Client: The target is small ribosomal subunit protein uS10 from Rhodopirellula baltica, and my binder is an antibody Fv.

Target sequence: MSTGPSEVIRIRMEAYDHAVLDQSARDIVDTVKATASIVHGPIPLPTRIERYTVLSSPFVNKKARQQYEIRTHKRLVDIVQASAKTIEALNKLSLPAGVDIKIKASAR

Starting design: VH: QVQLVQSGAEVKKPGASVKVSCKAFGYIFTNYYIHWVRQAPGQGLEWVGWIRANNGKTNYAQKFQGRVTMTRDTSISTAYMELSRLRSDDTAVYYCARSNEIFFILDIWGQGTMVTVSS VL: DIQMTQSPSSVSASVGDRVTIACRASESIPYLLNWYQQRPGKAPQLLIYAASLLKSGVPSRFSGSGSGTDFTLTINSLQPEDFATYYCQQGDQSPITFGGGTKLEIK

Computed backbone of the complex, before any changes:
Amino acid sequence: MSTGPSEVIRIRMEAYDHAVLDQSARDIVDTVKATASIVHGPIPLPTRIERYTVLSSPFVNKKARQQYEIRTHKRLVDIVQASAKTIEALNKLSLPAGVDIKIKASAR
Amino acid sequence: QVQLVQSGAEVKKPGASVKVSCKAFGYIFTNYYIHWVRQAPGQGLEWVGWIRANNGKTNYAQKFQGRVTMTRDTSISTAYMELSRLRSDDTAVYYCARSNEIFFILDIWGQGTMVTVSS
Amino acid sequence: DIQMTQSPSSVSASVGDRVTIACRASESIPYLLNWYQQRPGKAPQLLIYAASLLKSGVPSRFSGSGSGTDFTLTINSLQPEDFATYYCQQGDQSPITFGGGTKLEIK
Repeated sequence: MSTGPSEVIRIRMEAYDHAVLDQSARDIVDTVKATASIVHGPIPLPTRIERYTVLSSPFVNKKARQQYEIRTHKRLVDIVQASAKTIEALNKLSLPAGVDIKIKASAR
Repeated sequence: QVQLVQSGAEVKKPGASVKVSCKAFGYIFTNYYIHWVRQAPGQGLEWVGWIRANNGKTNYAQKFQGRVTMTRDTSISTAYMELSRLRSDDTAVYYCARSNEIFFILDIWGQGTMVTVSS
Repeated sequence: DIQMTQSPSSVSASVGDRVTIACRASESIPYLLNWYQQRPGKAPQLLIYAASLLKSGVPSRFSGSGSGTDFTLTINSLQPEDFATYYCQQGDQSPITFGGGTKLEIK
């Protein structure tokens, strides 16, 4: 049972491990396609990078620095006019522990 | 049969803590979120928070932040909700319910655990 | 936070009647709206998800409709077991929120 005009479910996905993230995005896309709904993506979003500087020696006046980065990779998947069957199938899907998602449905 | 079975009723005094358990049967526990929802006598449903079973991440309603702790033990497919510094207005039936990791649809509910807080 | 407003708060009806319950969201949630039935002394049970999809095993006399901010639950040909309290719930964003409930009583 399809909804009214151009309704979109937007799935925002994040993970530290881009390989796990991309596999999860493929699983969602494949599920949507297998249930004959229209899907756009996965669309990569800018990676969030958090940097930390740690001094390697407290008493040496030479610059001795190490930097650590934490990268959060992001993907978008849009489902256009999701059918009942698509929602049922996605409702049964499982995701790896390292993947976080948020959804937002849009009327436009 | 897919079901959630909760621990029994509790009577507590103000200032105490309570820990309610919710054991899952008939499905892969780590594929779902467990939500906790409470209902004071004669009142509606109030969301307390969720825990993601596979990684233990939590999200709590602002009202309960600092007083509630949700945990789970994946080896026995059990979720827990602990509420501390109990007040008389915490008297309610506490339900656990599961949702899928994509949509917040609460398709299976536990039977509820009555927690009574009285002086 | 999305506030959910149900109306009416209670309805008196007879077996065989048609009953409609309304739910309004404070902001658009297109169709991520669920309905629950709670019989006296029992846990809530899912009836309808995604505004209009019946959970498996739910009788066809139940139907849901609406999108955006305005939603309805309709019960055709009311049966004795349908006398319960009904809640809507938005699943669009955390915190998830419930309507205040509609108590359906026998006339």

Where do they meet?

Consultant: The site spans a target helix carrying I87 and L90, a loop from L93 to V99, and a strand from D100 to A105. Numbering runs sequentially along each chain, VH and VL included. All structures and outcomes here are computed, and only experiments could confirm them.

Client: The first step combines VH K57R with VL P30V and Y31L. The lysine pairs with target D100, the proline touches target A105 and S106, and the tyrosine meets target T3 and I9. What happens?

Consultant: The modelled interaction holds level, so the start stays. Arginine keeps the salt bridge, valine adds target E7, and leucine lies against target A82 and I87. Opposing effects could be cancelling.

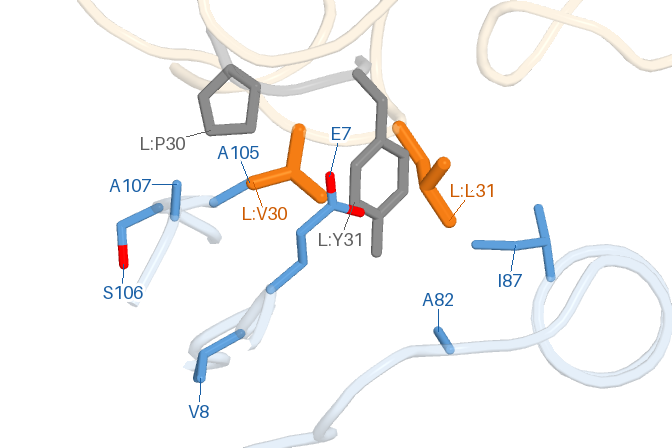
VL P30V and Y31L, old side chains gray and new orange, with target residues including E7, I87 and A105 in blue. Dashes in these pictures mark polar contacts in a single prediction; only those that persist from model to model count as bonds in the text.

Client: What about VH F103W? The phenylalanine sits against target I87, L90 and I103.

Consultant: The modelled interaction gets far weaker. No reliable bound arrangement emerges, so I can only infer that tryptophan is too bulky for this hydrophobic patch.

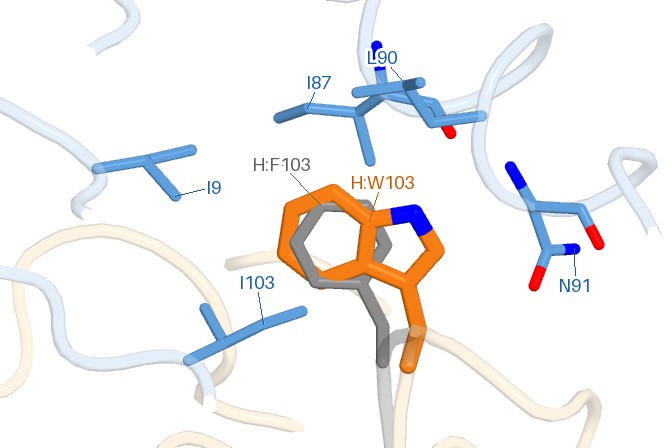
VH F103W with target I87, L90 and I103.

Client: And VH N54Y, N55M and N100Y? These asparagines hydrogen-bond to the target backbone: the first at L95, the second at A97, the third at N91 and L93.

Consultant: Together they greatly weaken the modelled interaction, and the binder's placement becomes uncertain. Larger side chains may crowd the backbone, though no single replacement can be blamed.

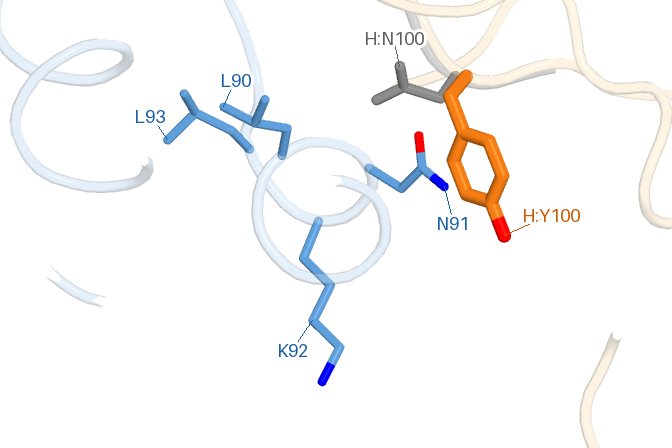
VH N100Y with target L90 through L93.

Client: Suppose VL Y31L comes alone, removing the tyrosine beside target T3 and I9.

Consultant: The modelled interaction gets stronger, making this the best design so far. Leucine rests against target S83, A84 and I87, where a compact hydrophobic group probably fits well. Meanwhile, the salt bridge to target K104 passes from VL D92 to VL E27.

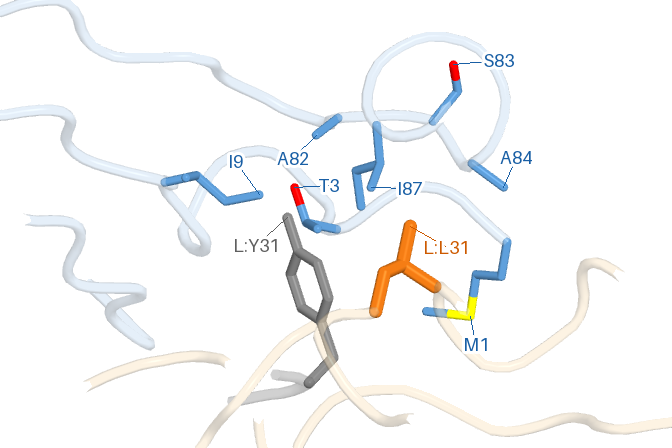
VL Y31L with target T3, I9, S83, A84 and I87.

Client: Next come VH E101Q and VL P30V. The glutamate bonds to the backbone of target L95, and the proline now touches target E7 and A105.

Consultant: This pair makes the modelled interaction much stronger, and both carry forward. Glutamine keeps the hydrogen bond and also leans on target L95, while valine adds target I9. A neutral amide may be easier to bury than a charge, but neither replacement is tested alone.

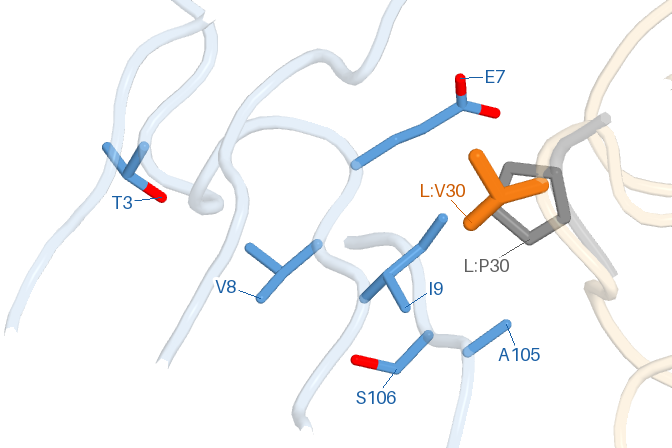
VL P30V with target E7, I9 and A105.

Client: How do VL E27Q and I29F fare? The glutamate pairs with target K104, while the isoleucine only grazes target A105.

Consultant: They weaken the modelled interaction and are dropped. Phenylalanine reaches target E7, A105 and S106, but glutamine finds no lasting partner, and VL V30 loses target E7 and I9. The new contacts probably cannot repay those losses and the missing salt bridge.

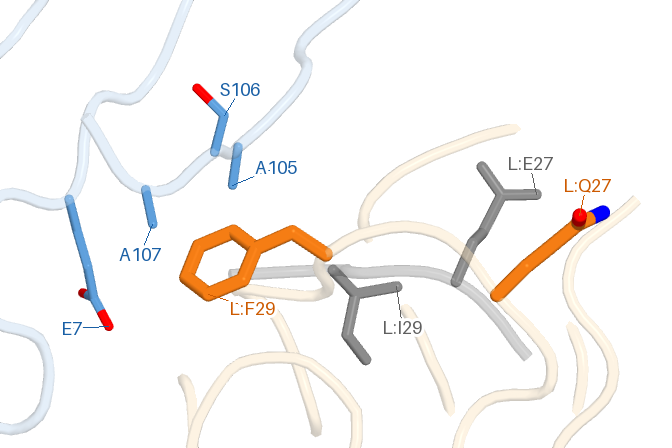
VL E27Q and I29F with target E7, A105 and S106, the old binder overlaid on the new pose.

Client: Consider VH Q101F, I102W and F103I. On the target, the glutamine contacts L95, the isoleucine L93 and L95, and the phenylalanine I87, L90 and I103.

Consultant: The modelled interaction hardly changes, so none is kept. The binder shifts: VH F101 lies among target hydrophobic residues including I28, L93 and I101, VH W102 takes over target I87, L90 and I103, and VH I103 makes little contact. Neighbouring rings apparently can cover for the lost one.

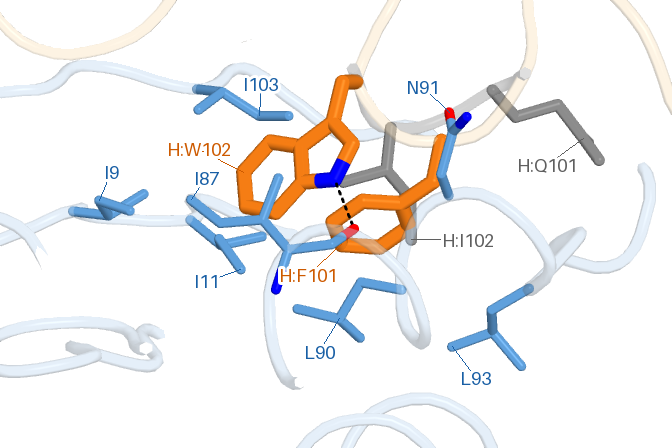
VH Q101F and I102W with target I87, L90, L93 and I103.

Client: What of VH N31Y, R52H and I102L? The asparagine bonds to target S94. The arginine bonds to the target backbone at P96 and V99 and pairs with target D100. The isoleucine touches target L93 and L95.

Consultant: A far weaker modelled interaction results. In a shifted pose, tyrosine meets target S94 and P96, and leucine meets target L90, I101 and I103, but histidine scarcely reaches target V99 and D100. Losing arginine's polar network is a plausible cause, though not an isolated one.

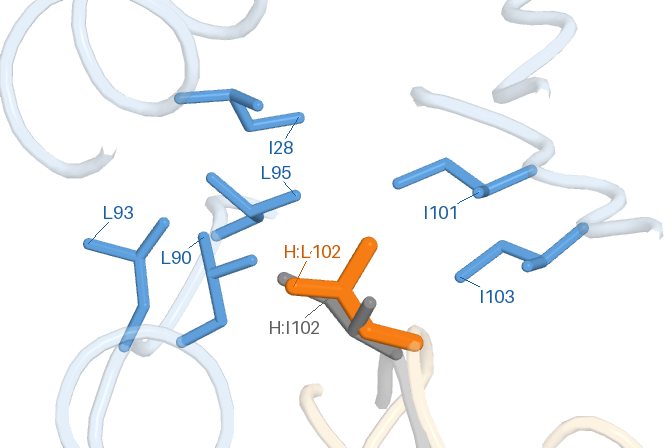
VH I102L with target L90, L93, L95, I101 and I103.

Client: Take VH Y32H and N100G. The tyrosine has no stable contact, while the asparagine bonds to the backbone of target N91 and L93.

Consultant: The modelled interaction stays much the same, and neither is adopted. Histidine remains unengaged, and glycine just brushes target N91. New bonds from VH R52 and N54 to the target L95 backbone may compensate.

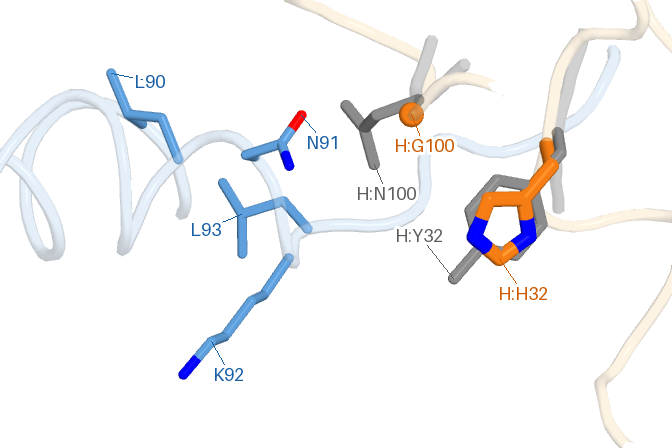
VH Y32H and N100G with target L90 through L93.

Client: And VL Q93V, where the glutamine only skims target K104?

Consultant: The modelled interaction weakens sharply. Valine makes no lasting contact, VL E27 loses its salt bridge to target K104, and VH F103 loses target I103. The effect seems indirect, as the glutamine's own contact cannot explain its size.

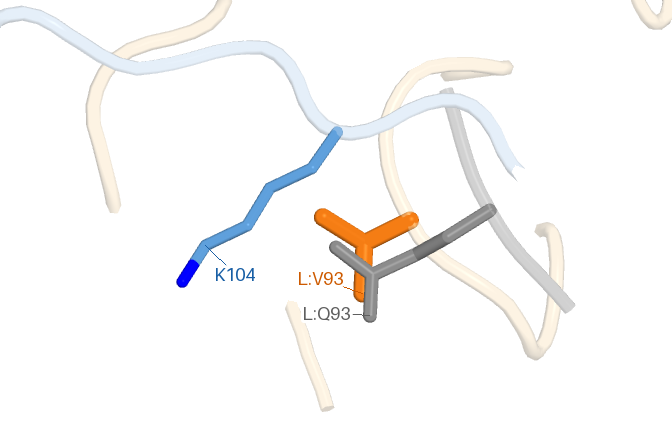
VL Q93V with target K104.

Client: What does VH N100G do alone, replacing the asparagine bonded to target N91 and L93?

Consultant: It leaves the modelled interaction essentially unchanged, so the best design so far stands. Glycine hardly reaches the target, and VH R52 and N54 again gain bonds to the target L95 backbone. This asparagine looks dispensable.

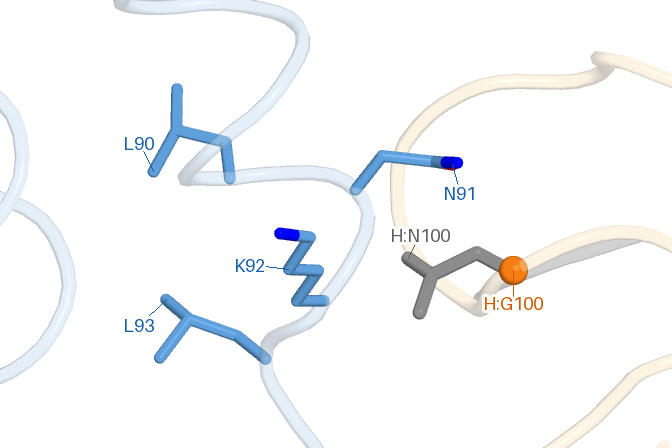
VH N100G with target L90 through L93.

Client: Now VH Q101I and F103Y with VL D92V. The glutamine and aspartate bond to the target backbone at L95 and A105 respectively, and the phenylalanine covers target I87, L90 and I103.

Consultant: The modelled interaction comes out slightly weaker. Tyrosine keeps the ring's contacts, isoleucine touches target L95, and valine lies along target I103 to A105. Both backbone bonds disappear, as does the VL E27 salt bridge, which may explain the small cost.

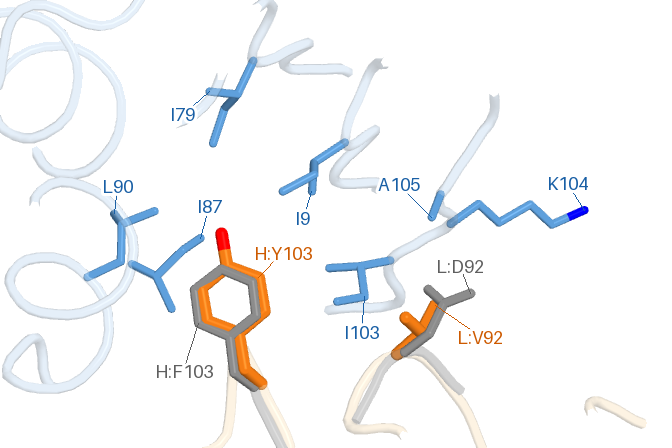
VH F103Y and VL D92V with target I87, L90 and I103 through A105.

Client: How about VH A53I and N100G with VL D92L? The alanine has no regular partner, the asparagine bonds to target N91 and L93, and the aspartate to target A105.

Consultant: The modelled interaction strengthens, and all three enter the best design so far. Leucine lies along target I103, K104 and A105, although the VL E27 salt bridge is lost. Isoleucine and glycine make little or no contact. Nonpolar contact with the strand may help, and glycine alone is neutral, but an indirect contribution from VH I53 remains possible.

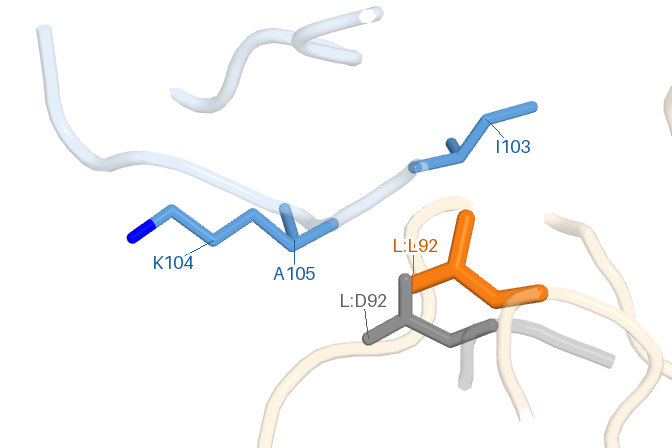
VL D92L with target I103, K104 and A105.

Client: What does VL Q93V do in this design, where the glutamine lightly touches target I103 and K104?

Consultant: There is no appreciable change in the modelled interaction, so glutamine stays. Valine makes the same faint contacts. Perhaps the earlier penalty involves the VL E27 salt bridge, which this design already lacks.

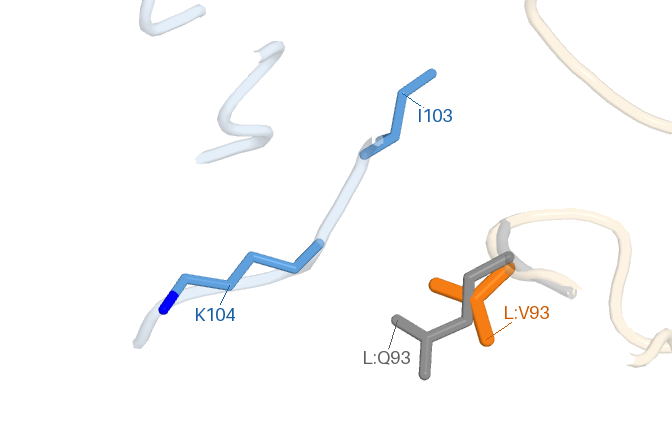
VL Q93V with target I103 and K104.

Client: Consider VH F103S with VL L53H and L92D. The phenylalanine now touches target I9, I87, L90 and I103. VL L53 meets target A84 and E88, and VL L92 follows target I103 to A105.

Consultant: That step leaves the modelled interaction much weaker. Serine bonds to target N91, histidine retains only target A84, and aspartate scarcely meets the strand. The combined loss of hydrophobic contact is the likely reason.

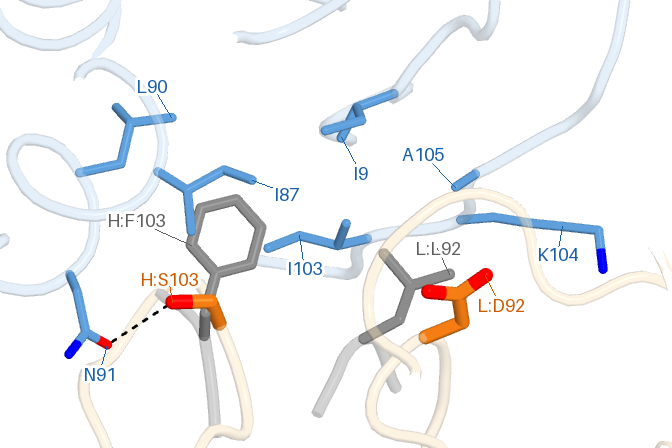
VH F103S and VL L92D with target I87, L90, N91 and I103 through A105.

Client: And VH F104P with VL Q93E? This phenylalanine has no persistent target contact, and the glutamine grazes target I103 and K104.

Consultant: The modelled interaction is about as strong as before, and neither is retained. Proline stays unengaged and glutamate only brushes target I103, so both probably contribute little directly.

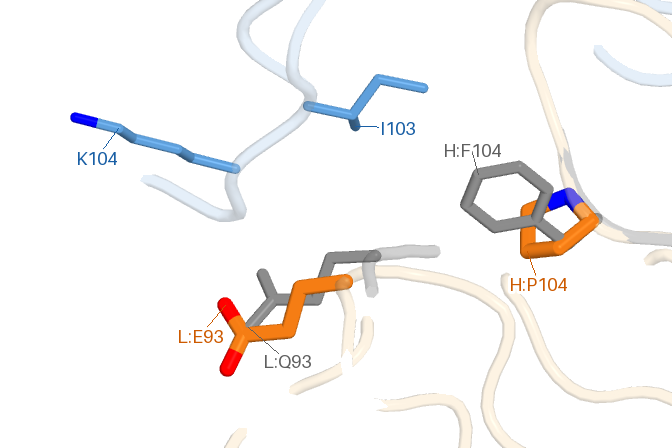
VH F104P and VL Q93E with target I103 and K104.

Client: Which variant ranks highest overall?

Consultant: The one carrying VH A53I, N100G and E101Q with VL P30V, Y31L and D92L. Its modelled interaction is far stronger than the starting design's.

Final design: VH: QVQLVQSGAEVKKPGASVKVSCKAFGYIFTNYYIHWVRQAPGQGLEWVGWIRINNGKTNYAQKFQGRVTMTRDTSISTAYMELSRLRSDDTAVYYCARSGQIFFILDIWGQGTMVTVSS VL: DIQMTQSPSSVSASVGDRVTIACRASESIVLLLNWYQQRPGKAPQLLIYAASLLKSGVPSRFSGSGSGTDFTLTINSLQPEDFATYYCQQGLQSPITFGGGTKLEIK

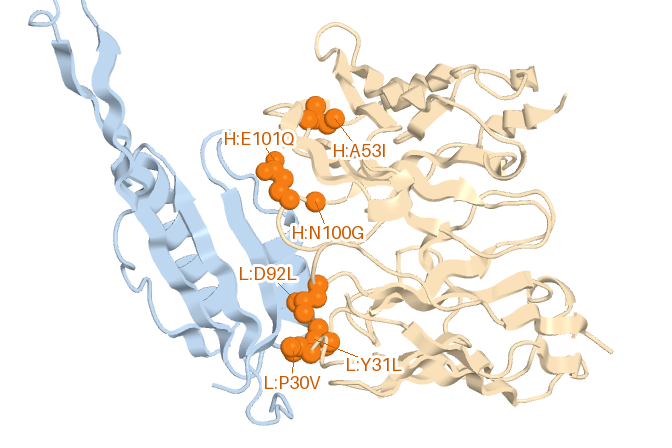
The final complex, target pale blue and binder pale orange, with side chains that differ from the start as orange spheres.

Client: So what does this target want from a binder?

Consultant: The predictions favor a hydrophobic centre, with VH I102 against target L90, L93 and I101, and an aromatic ring, here VH F103, over target I87, L90 and I103. Beside it they favor aliphatic side chains: VL L31 at the start of the helix, and VL V30 and L92 by target A105. Of those three, only VL L31 shows its benefit alone.

Along the target loop they favor hydrogen bonds to the backbone from VH R52, N54, N55 and a neutral Q101, with positive VH R52 and K57 facing target D100. Glycine suffices at VH 100.

They argue against tryptophan at VH 103 and, from combined replacements only, against serine there, histidine at VH 52, or bulky groups across VH 54, 55 and 100. Replacements near target K104 call for care, because their predicted effect can depend on the rest of the design.